Editing an antibody Fv against the rod protein FlgB, one variant at a time

The target is FlgB, a flagellar basal body rod protein, here from an unclassified Candidatus Rokubacteria; the sequence may be one domain of it. FlgB helps form the rod of the bacterial flagellum. The binder is an antibody Fv, a heavy-chain and a light-chain variable domain. The structures and the effects on binding below are all computed, read from a structure prediction model's view of the interface; nothing here is measured.

Target sequence: MLSRLFEGTVDRLSQGLAFARERQAVVARNIANAETPGYQAQDVVFDDLLASASSGGPGAPAAAAPSRQIPARDGLARSDGNDVHLDRQMARLAETQIYQQALVQILSSHFTALKQAISGRV
Starting Fv, heavy chain then light chain: VH: EVQLVESGGGLVQPGGSLRLSCAASGFTISDYSMHWVRQATGKGLEWVSGITRLGYIQYPDSVKGRFTISRENAKNSLYLQMNSLRAGDTAVYYCARLVKYFSYGGGGMDVWGQGTTVTVSS VL: DIQMTQSPSTLSASVGDRVTITCRASQSIQIFLAWYQQKPGKAPKLLIYKASSLESGVPSRFSGSGSGTEFTLTISSLQPDDFATYYCKQHLIGYTFGQGTKVEIK

Predicted starting complex, target first:
Amino acid sequence: MLSRLFEGTVDRLSQGLAFARERQAVVARNIANAETPGYQAQDVVFDDLLASASSGGPGAPAAAAPSRQIPARDGLARSDGNDVHLDRQMARLAETQIYQQALVQILSSHFTALKQAISGRV
Amino acid sequence: EVQLVESGGGLVQPGGSLRLSCAASGFTISDYSMHWVRQATGKGLEWVSGITRLGYIQYPDSVKGRFTISRENAKNSLYLQMNSLRAGDTAVYYCARLVKYFSYGGGGMDVWGQGTTVTVSS
Amino acid sequence: DIQMTQSPSTLSASVGDRVTITCRASQSIQIFLAWYQQKPGKAPKLLIYKASSLESGVPSRFSGSGSGTEFTLTISSLQPDDFATYYCKQHLIGYTFGQGTKVEIK
């Protein structure tokens, strides 16, 4: 019973963390190429797992769609064709960190609910 | 053009049942998390059900056990089966689409239908 | 469950006014908050997502701020088209809307 309650949550947390790590790597590549002529900044998009992870039931299917790498399209390219906007890359890093923190908060909410259920059993 | 059209509302007695439909056009319904949100006359919005891309289903406690969300991908349609209806279920029911990716909307409901009215009255 | 409380419930303002609407969560929701506009007889319209990001096609006079438990929707210079009811919504744990703030013409 308890292990099945965590199986879906652990899978989603792990998948969300993997997406977050992938996005961080792509953003780091954008930053490293901020002065590379013709470089087009990329981003990583993935499913919103937060609401699904928060419902507290048996886990959703593990087969979430894979992440996708897409052009960032943050604004006009410079004269050398490079379209990296560092302020946007820093914003993406912050968003990714907040996403990671949200996954941990959802897990903590589930632990609180389990503690209450265990405490209610005599 | 992206569009959601609800139907199936009407007058029903307390304890009765009603099935709402939401036809989607301009996008593939199975690519998004889909939701029902209701609004009683002169009142605020209340989320009542959701189904994720992978088929994970969510309900608030107020309707759990009485309402069943489903979708039919071949007809590009979302449904809400409402049983054991109460006077408090009287509302306009909206079908809403959740944005697909964290990077673009992070849980925003970006497409809404016009709503269908359910009245529970003896 | 996360409760969302909006203030004020009703706000009277004139065209050109700066309007501020507050939304408070009963526990931290980080940035997982959206703002919606609804006109009578119409479905809600997404204005702001991720607390502060403007949805495509929404005028730049709308802005959102806040994180954690306290969030603000600001209309920098109210226009006739902005008289409506505004809702916040959290999506960290389930989905919860605030009770709404009606912006009326003074």

Numbering is sequential along each chain shown. The site combines target helices with a strand and loop segment. Target Asp43, Asp47 and Asp48 give the strand and loop side an acidic character. On the helical side, target Ile98 and Ala102 form a greasy patch, with Glu95 and Gln105 nearby. Target Arg12 and a serine-rich stretch around Ser52 and Ser55 lie at another part of the site. In the starting Fv, the heavy chain covers mainly the acidic and serine-rich parts, while the light chain covers much of the helical patch.

Each variant below is compared with the parent, meaning the best design so far.

1. The first variant carries two edits, heavy-chain Phe102Tyr and light-chain Gln30Leu. In the parent, Phe102 pairs backbone to backbone with target Phe46 and rests against Phe46, Glu95 and Tyr99. Gln30 lies against target Gln101 and hydrogen-bonds to Gln105. The pair is predicted to strengthen binding, and this variant becomes the parent. Tyr102 keeps the backbone pairing but now meets Asp48 rather than Glu95, while Leu30 reaches Ile98, Gln101 and Ala102. A greasy side chain plausibly suits that patch better than an amide, but the whole pose shifts and the two edits are not separated.

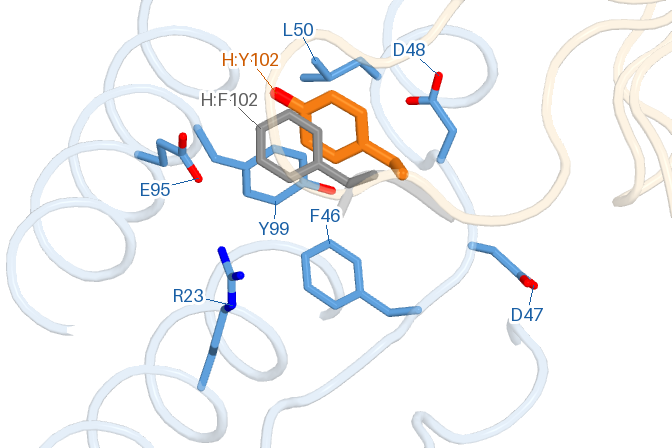
Heavy-chain Phe102Tyr, with the old side chain in gray, the new one in orange and target residues, including Phe46, Asp48, Glu95 and Tyr99, in blue. Dashes in these pictures mark polar contacts in a single prediction; the description keeps to bonds found in a majority of the models.

2. Next comes a single edit, heavy-chain Leu54Tyr. Leu54 sits in CDR-H2 and rests on target Ala64. The edit is predicted to leave binding about the same, so the parent is unchanged and keeps Leu54. Tyr54 does touch more of the target: it hydrogen-bonds to Asp47 and to the backbone of Ala65, and lies against Asp47, Leu49 and Ala64. The contacts don't explain why this richer set brings no predicted gain.

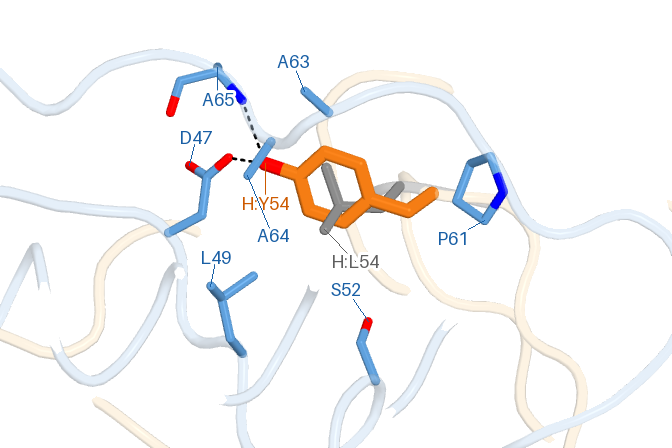
Heavy-chain Leu54Tyr beside target Asp47, Leu49, Ala64 and Ala65.

3. This variant combines heavy-chain Leu98Asn with light-chain Gln27Leu and Leu30Asp. Leu98 has no lasting contact with the target, and Gln27 only grazes target Gln105. Leu30 is the engaged one, lying against Ile98, Gln101 and Ala102. Together the edits are predicted to weaken binding, and the parent stays. The model gives no dependable placement for the new side chains, so their contacts can't be described. A charged aspartate facing the greasy patch is a likely contributor, though the variant doesn't isolate it.

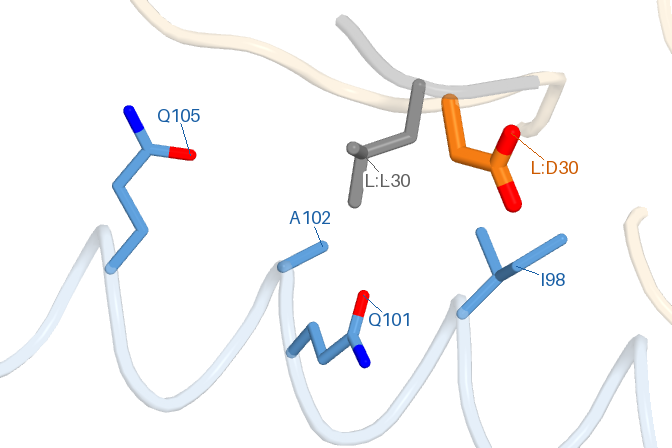
Light-chain Leu30Asp near target Ile98, Gln101, Ala102 and Gln105.

4. Here one edit is made, light-chain Phe32Asp. Phe32 is a CDR-L1 aromatic that lies against target Leu50, Ile98 and Ala102. Replacing it is predicted to weaken binding greatly, and the parent is kept. Asp32 has no reliably modelled position. The likely reason is that a small, charged side chain can't replace a large aromatic ring among nonpolar neighbors.

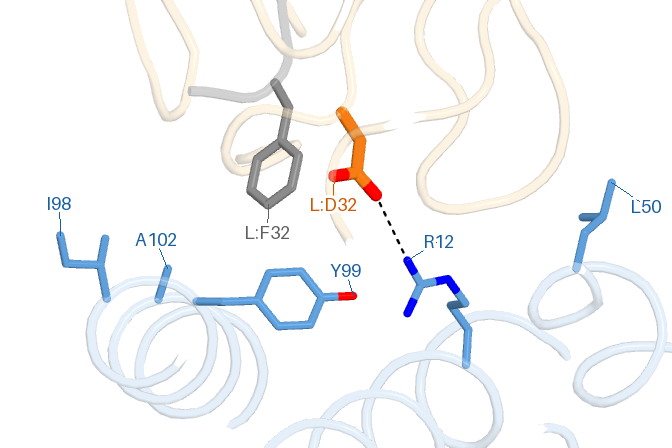
Light-chain Phe32Asp near target Leu50, Ile98, Tyr99 and Ala102.

5. Leu54Tyr returns, now joined by a second heavy-chain edit, Tyr56Glu. In the parent, Leu54 touches target Ala64, while Tyr56 hydrogen-bonds to Arg12 and to the backbone of Pro61 and lies against Arg12, Ser52, Ala60 and Pro61. The pair is predicted to strengthen binding, and both edits carry forward. Glu56 forms a salt bridge with Arg12 and a hydrogen bond to Ser52; Tyr54 again bonds to Asp47 and to the backbone of Ala65. Since Leu54Tyr alone changes little, the gain probably depends on Glu56, whose negative charge matches Arg12, either by itself or together with Tyr54.

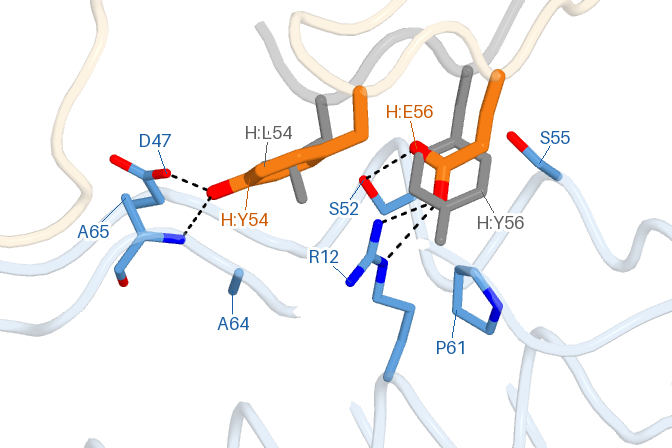
Heavy-chain Leu54Tyr and Tyr56Glu near target Arg12, Asp47, Ser52, Ala64 and Ala65.

6. The next edit is heavy-chain Lys100His, in CDR-H3. Lys100's listed contact is a backbone-to-backbone hydrogen bond with target Asp48. The edit is predicted to weaken binding greatly, so Lys100 stays in the parent. His100 is not placed with confidence. Histidine is mostly neutral near physiological pH, so losing a positive charge beside Asp47 and Asp48 may matter, but the contacts alone don't account for so large a drop.

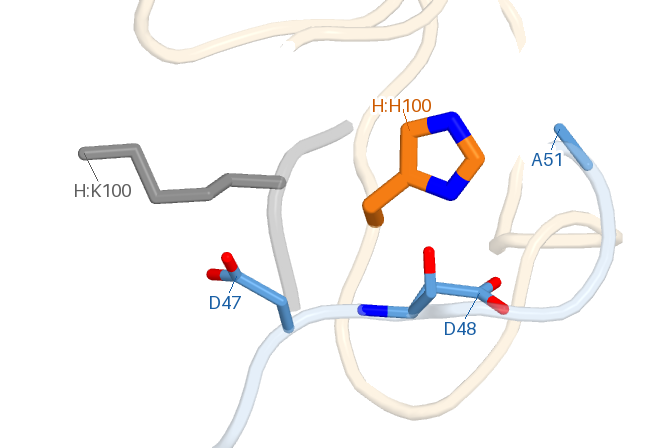
Heavy-chain Lys100His, the variant laid onto the earlier design's pose, with target Asp47, Asp48 and Ala51.

7. Heavy-chain Tyr102Phe reverses one of the first edits. Tyr102 pairs through its backbone with target Phe46, touches Phe46, Asp48, Glu95 and Tyr99, and uses its side chain to hydrogen-bond to the backbone of Glu95. With phenylalanine back in place, the variant is predicted to strengthen binding and becomes the parent. Phe102 keeps every one of those contacts except the side-chain hydrogen bond. The pocket may simply favor a ring without a polar hydroxyl. This also makes it doubtful that tyrosine was the helpful half of the first pair, although the surroundings have changed since.

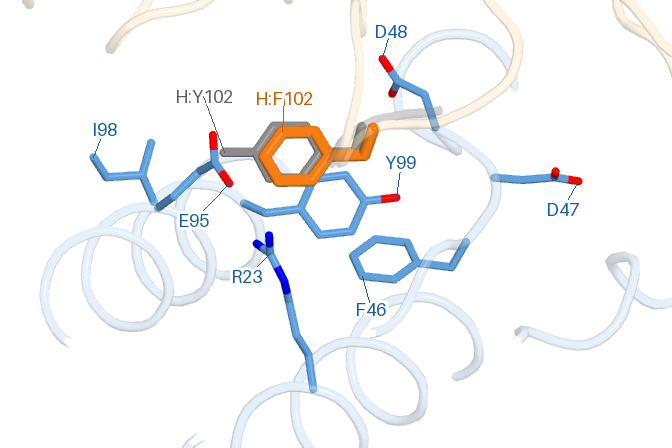
Heavy-chain Tyr102Phe near target Phe46, Asp48, Glu95 and Tyr99.

8. Three edits come together: heavy-chain Ser103Thr and Gly107Asp, and light-chain Ser28Ala. Ser103 hydrogen-bonds to the backbone of target Val44 and rests on Val45. Gly107 only brushes Asp48, and Ser28 uses its own backbone to hydrogen-bond to Gln105. The combination is predicted to weaken binding greatly, leaving the parent as it was. None of the replacements has a trustworthy modelled position. Asp107 would add negative charge near target Asp48, a plausible source of repulsion, but the blame can't be divided among the three.

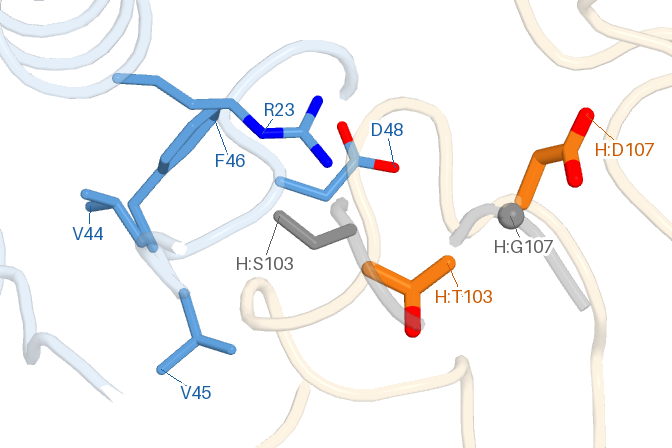
Heavy-chain Ser103Thr and Gly107Asp, the variant laid onto the earlier design's pose, with target Val44, Val45, Phe46 and Asp48.

9. Three arginines arrive at once: heavy-chain Lys100Arg and Ser103Arg, and light-chain His91Arg. Lys100 offers its backbone bond to target Asp48, Ser103 bonds to the backbone of Val44 and touches Val45, and His91 lightly meets Asp48 and Leu50. The trio is predicted to strengthen binding, and all three edits carry forward. Arg100 keeps the backbone bond and adds a salt bridge with Asp47; Arg103 forms one with Asp43, and Arg91 one with Asp48. Positive charge suits this acidic face, although Arg103 also sits close to target Arg23 and Arg92. The shares of the three remain unknown.

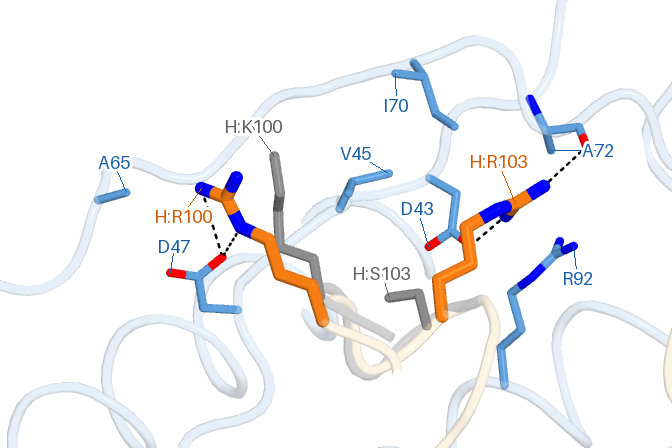
Heavy-chain Lys100Arg and Ser103Arg near target Asp43, Asp47, Ile70, Ala72 and Arg92.

10. This variant pairs two heavy-chain edits, Tyr54Asn and Leu98Lys. Tyr54 lies against target Arg12 and Ala64 and hydrogen-bonds to Asp47 and to the backbone of Ala65; Leu98 has no steady contact. The pair is predicted to weaken binding, and the parent is retained. Asn54 makes only slight contact with Ala62 and Ala63, and Lys98 makes only slight contact with Asp48. The shorter asparagine probably gives up much of what tyrosine reached, though Leu98Lys may contribute too.

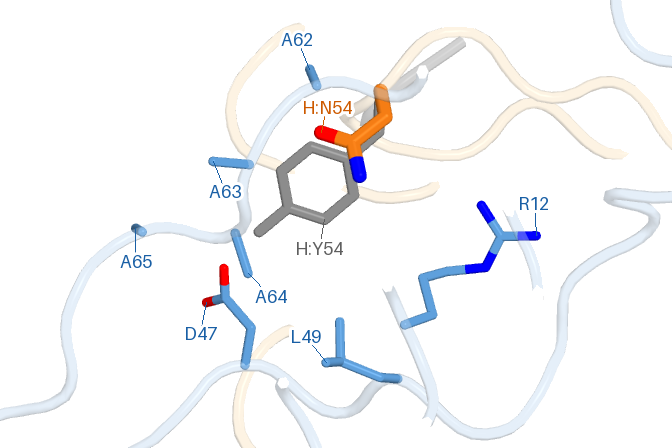
Heavy-chain Tyr54Asn near target Arg12, Asp47, Ala62, Ala63, Ala64 and Ala65.

11. A single edit follows, light-chain Arg91Tyr. Arg91 forms a salt bridge with target Asp48 and rests on Leu50. Despite that, the edit is predicted to strengthen binding, and Tyr91 joins the parent. Tyr91 itself only skims Leu50. Elsewhere, heavy-chain Tyr101 gains contact with Asp47, and light-chain Phe32 with Tyr99. Tyr91's own contacts don't explain the gain; better settling of these neighbors is one possibility.

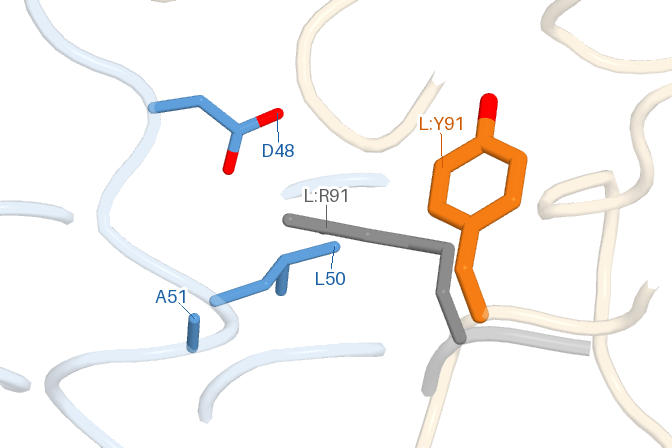
Light-chain Arg91Tyr near target Asp48, Leu50 and Ala51.

12. Heavy-chain Thr52Gly is combined with light-chain Leu92Asp. Thr52 touches target Ala51, and Leu92 lies against Ala102 and Gln105. Binding is predicted to weaken greatly, and neither edit is kept. The model offers no firm position for either new residue. Putting a charge where leucine met Ala102 is a likely cost, but the loss of Thr52's side chain comes with it and can't be ruled out.

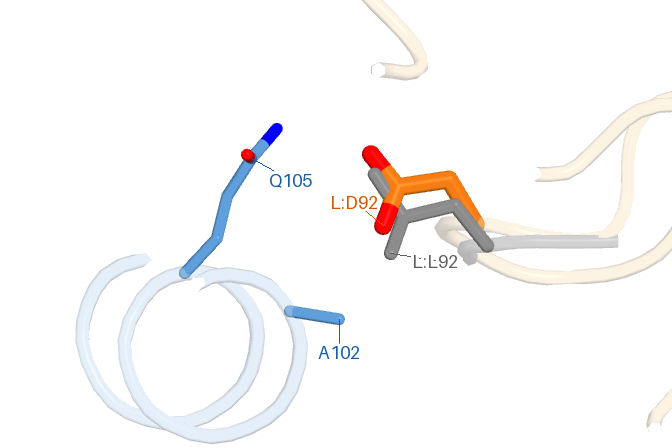
Light-chain Leu92Asp, the variant laid onto the earlier design's pose, with target Ala102 and Gln105.

13. Two light-chain edits are made, Leu30Val and Tyr91Gln. Leu30 spans target Ile98, Gln101 and Ala102, while Tyr91 lightly meets Leu50. Together they are predicted to weaken binding greatly, so the parent stands. Val30 keeps only Gln101, and Gln91 has no lasting contact. The pose shifts: heavy-chain Arg100 gains a salt bridge with Asp48, but heavy-chain Arg53 loses its own with Asp47. Valine's smaller size may explain the lost helix contacts, though not necessarily the whole drop.

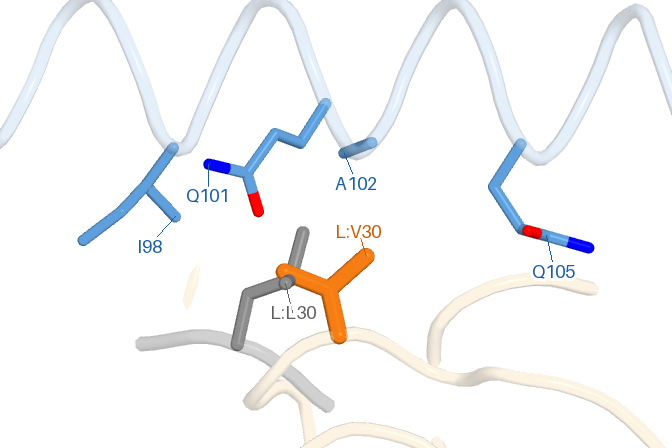
Light-chain Leu30Val near target Ile98, Gln101, Ala102 and Gln105.

14. The variant here joins heavy-chain Glu56Arg and Phe102Asn. Glu56 holds its salt bridge with target Arg12 and its hydrogen bond to Ser52. Phe102 pairs with the backbone of Phe46 and covers Phe46, Asp48, Glu95 and Tyr99. The pair is predicted to weaken binding greatly, and the parent is unchanged. Neither new side chain is placed reliably. Arg56 would set positive charge against Arg12, while Asn102 would remove an aromatic ring; either could hurt, and the variant can't say which dominates.

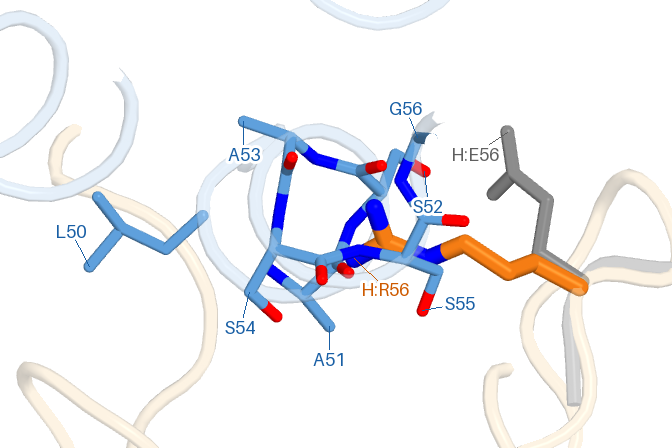
Heavy-chain Glu56Arg, the variant laid onto the earlier design's pose, with target Ser52, Ser54 and Ser55 among the residues drawn.

The overall best is therefore the variant with light-chain Arg91Tyr, predicted to bind far more strongly than the starting Fv. Relative to that start, it carries heavy-chain Leu54Tyr, Tyr56Glu, Lys100Arg and Ser103Arg, and light-chain Gln30Leu and His91Tyr. Heavy-chain position 102 is phenylalanine again.

Final Fv, heavy chain then light chain: VH: EVQLVESGGGLVQPGGSLRLSCAASGFTISDYSMHWVRQATGKGLEWVSGITRYGEIQYPDSVKGRFTISRENAKNSLYLQMNSLRAGDTAVYYCARLVRYFRYGGGGMDVWGQGTTVTVSS VL: DIQMTQSPSTLSASVGDRVTITCRASQSILIFLAWYQQKPGKAPKLLIYKASSLESGVPSRFSGSGSGTEFTLTISSLQPDDFATYYCKQYLIGYTFGQGTKVEIK

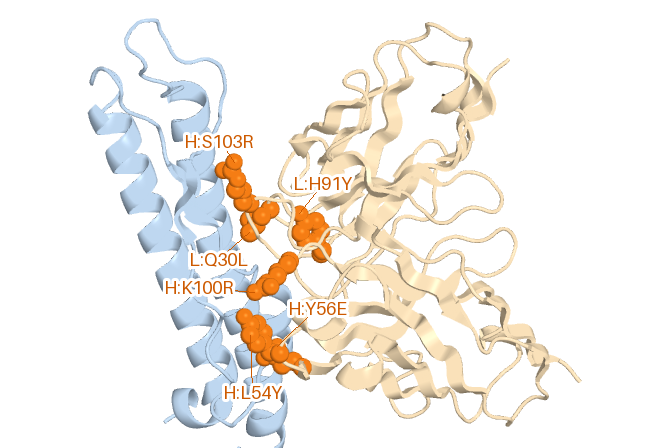
The whole final complex, with the target in pale blue, the binder in pale orange and the side chains that differ from the start as orange spheres.

What this target wants from a binder, as far as the predictions favor it, is greasy contact on the helices and well-matched charge around them. On the light chain, position 32 favors an aromatic over aspartate, the clearest result on that side. Position 30 appears to want leucine: glutamine, aspartate and valine all look poorer, though always alongside other edits. Leucine at 92 is worth keeping, with the same caution about its aspartate variant. At 91, tyrosine is favored over arginine, a reminder that an extra salt bridge doesn't guarantee a gain.

On the heavy chain, position 102 favors phenylalanine, with tyrosine less favored in the direct comparison. Position 56 suits glutamate opposite target Arg12. Position 100 favors a long, positive side chain near Asp47 and Asp48; histidine is strongly disfavored. Arginine at 103 fits the acidic surface, but its own share is untested. At 54, tyrosine and leucine come out about equal when compared alone, while asparagine looks poorer in a pair. Heavy-chain Arg53 and light-chain Lys50 make salt bridges with Asp47 and Glu95 in the final model; neither has been varied, so keeping them is simply prudent.

The main things to avoid are acidic side chains against the Ile98 and Ala102 patch, positive charge facing Arg12, and small or polar replacements for the large nonpolar residues that cover the helices.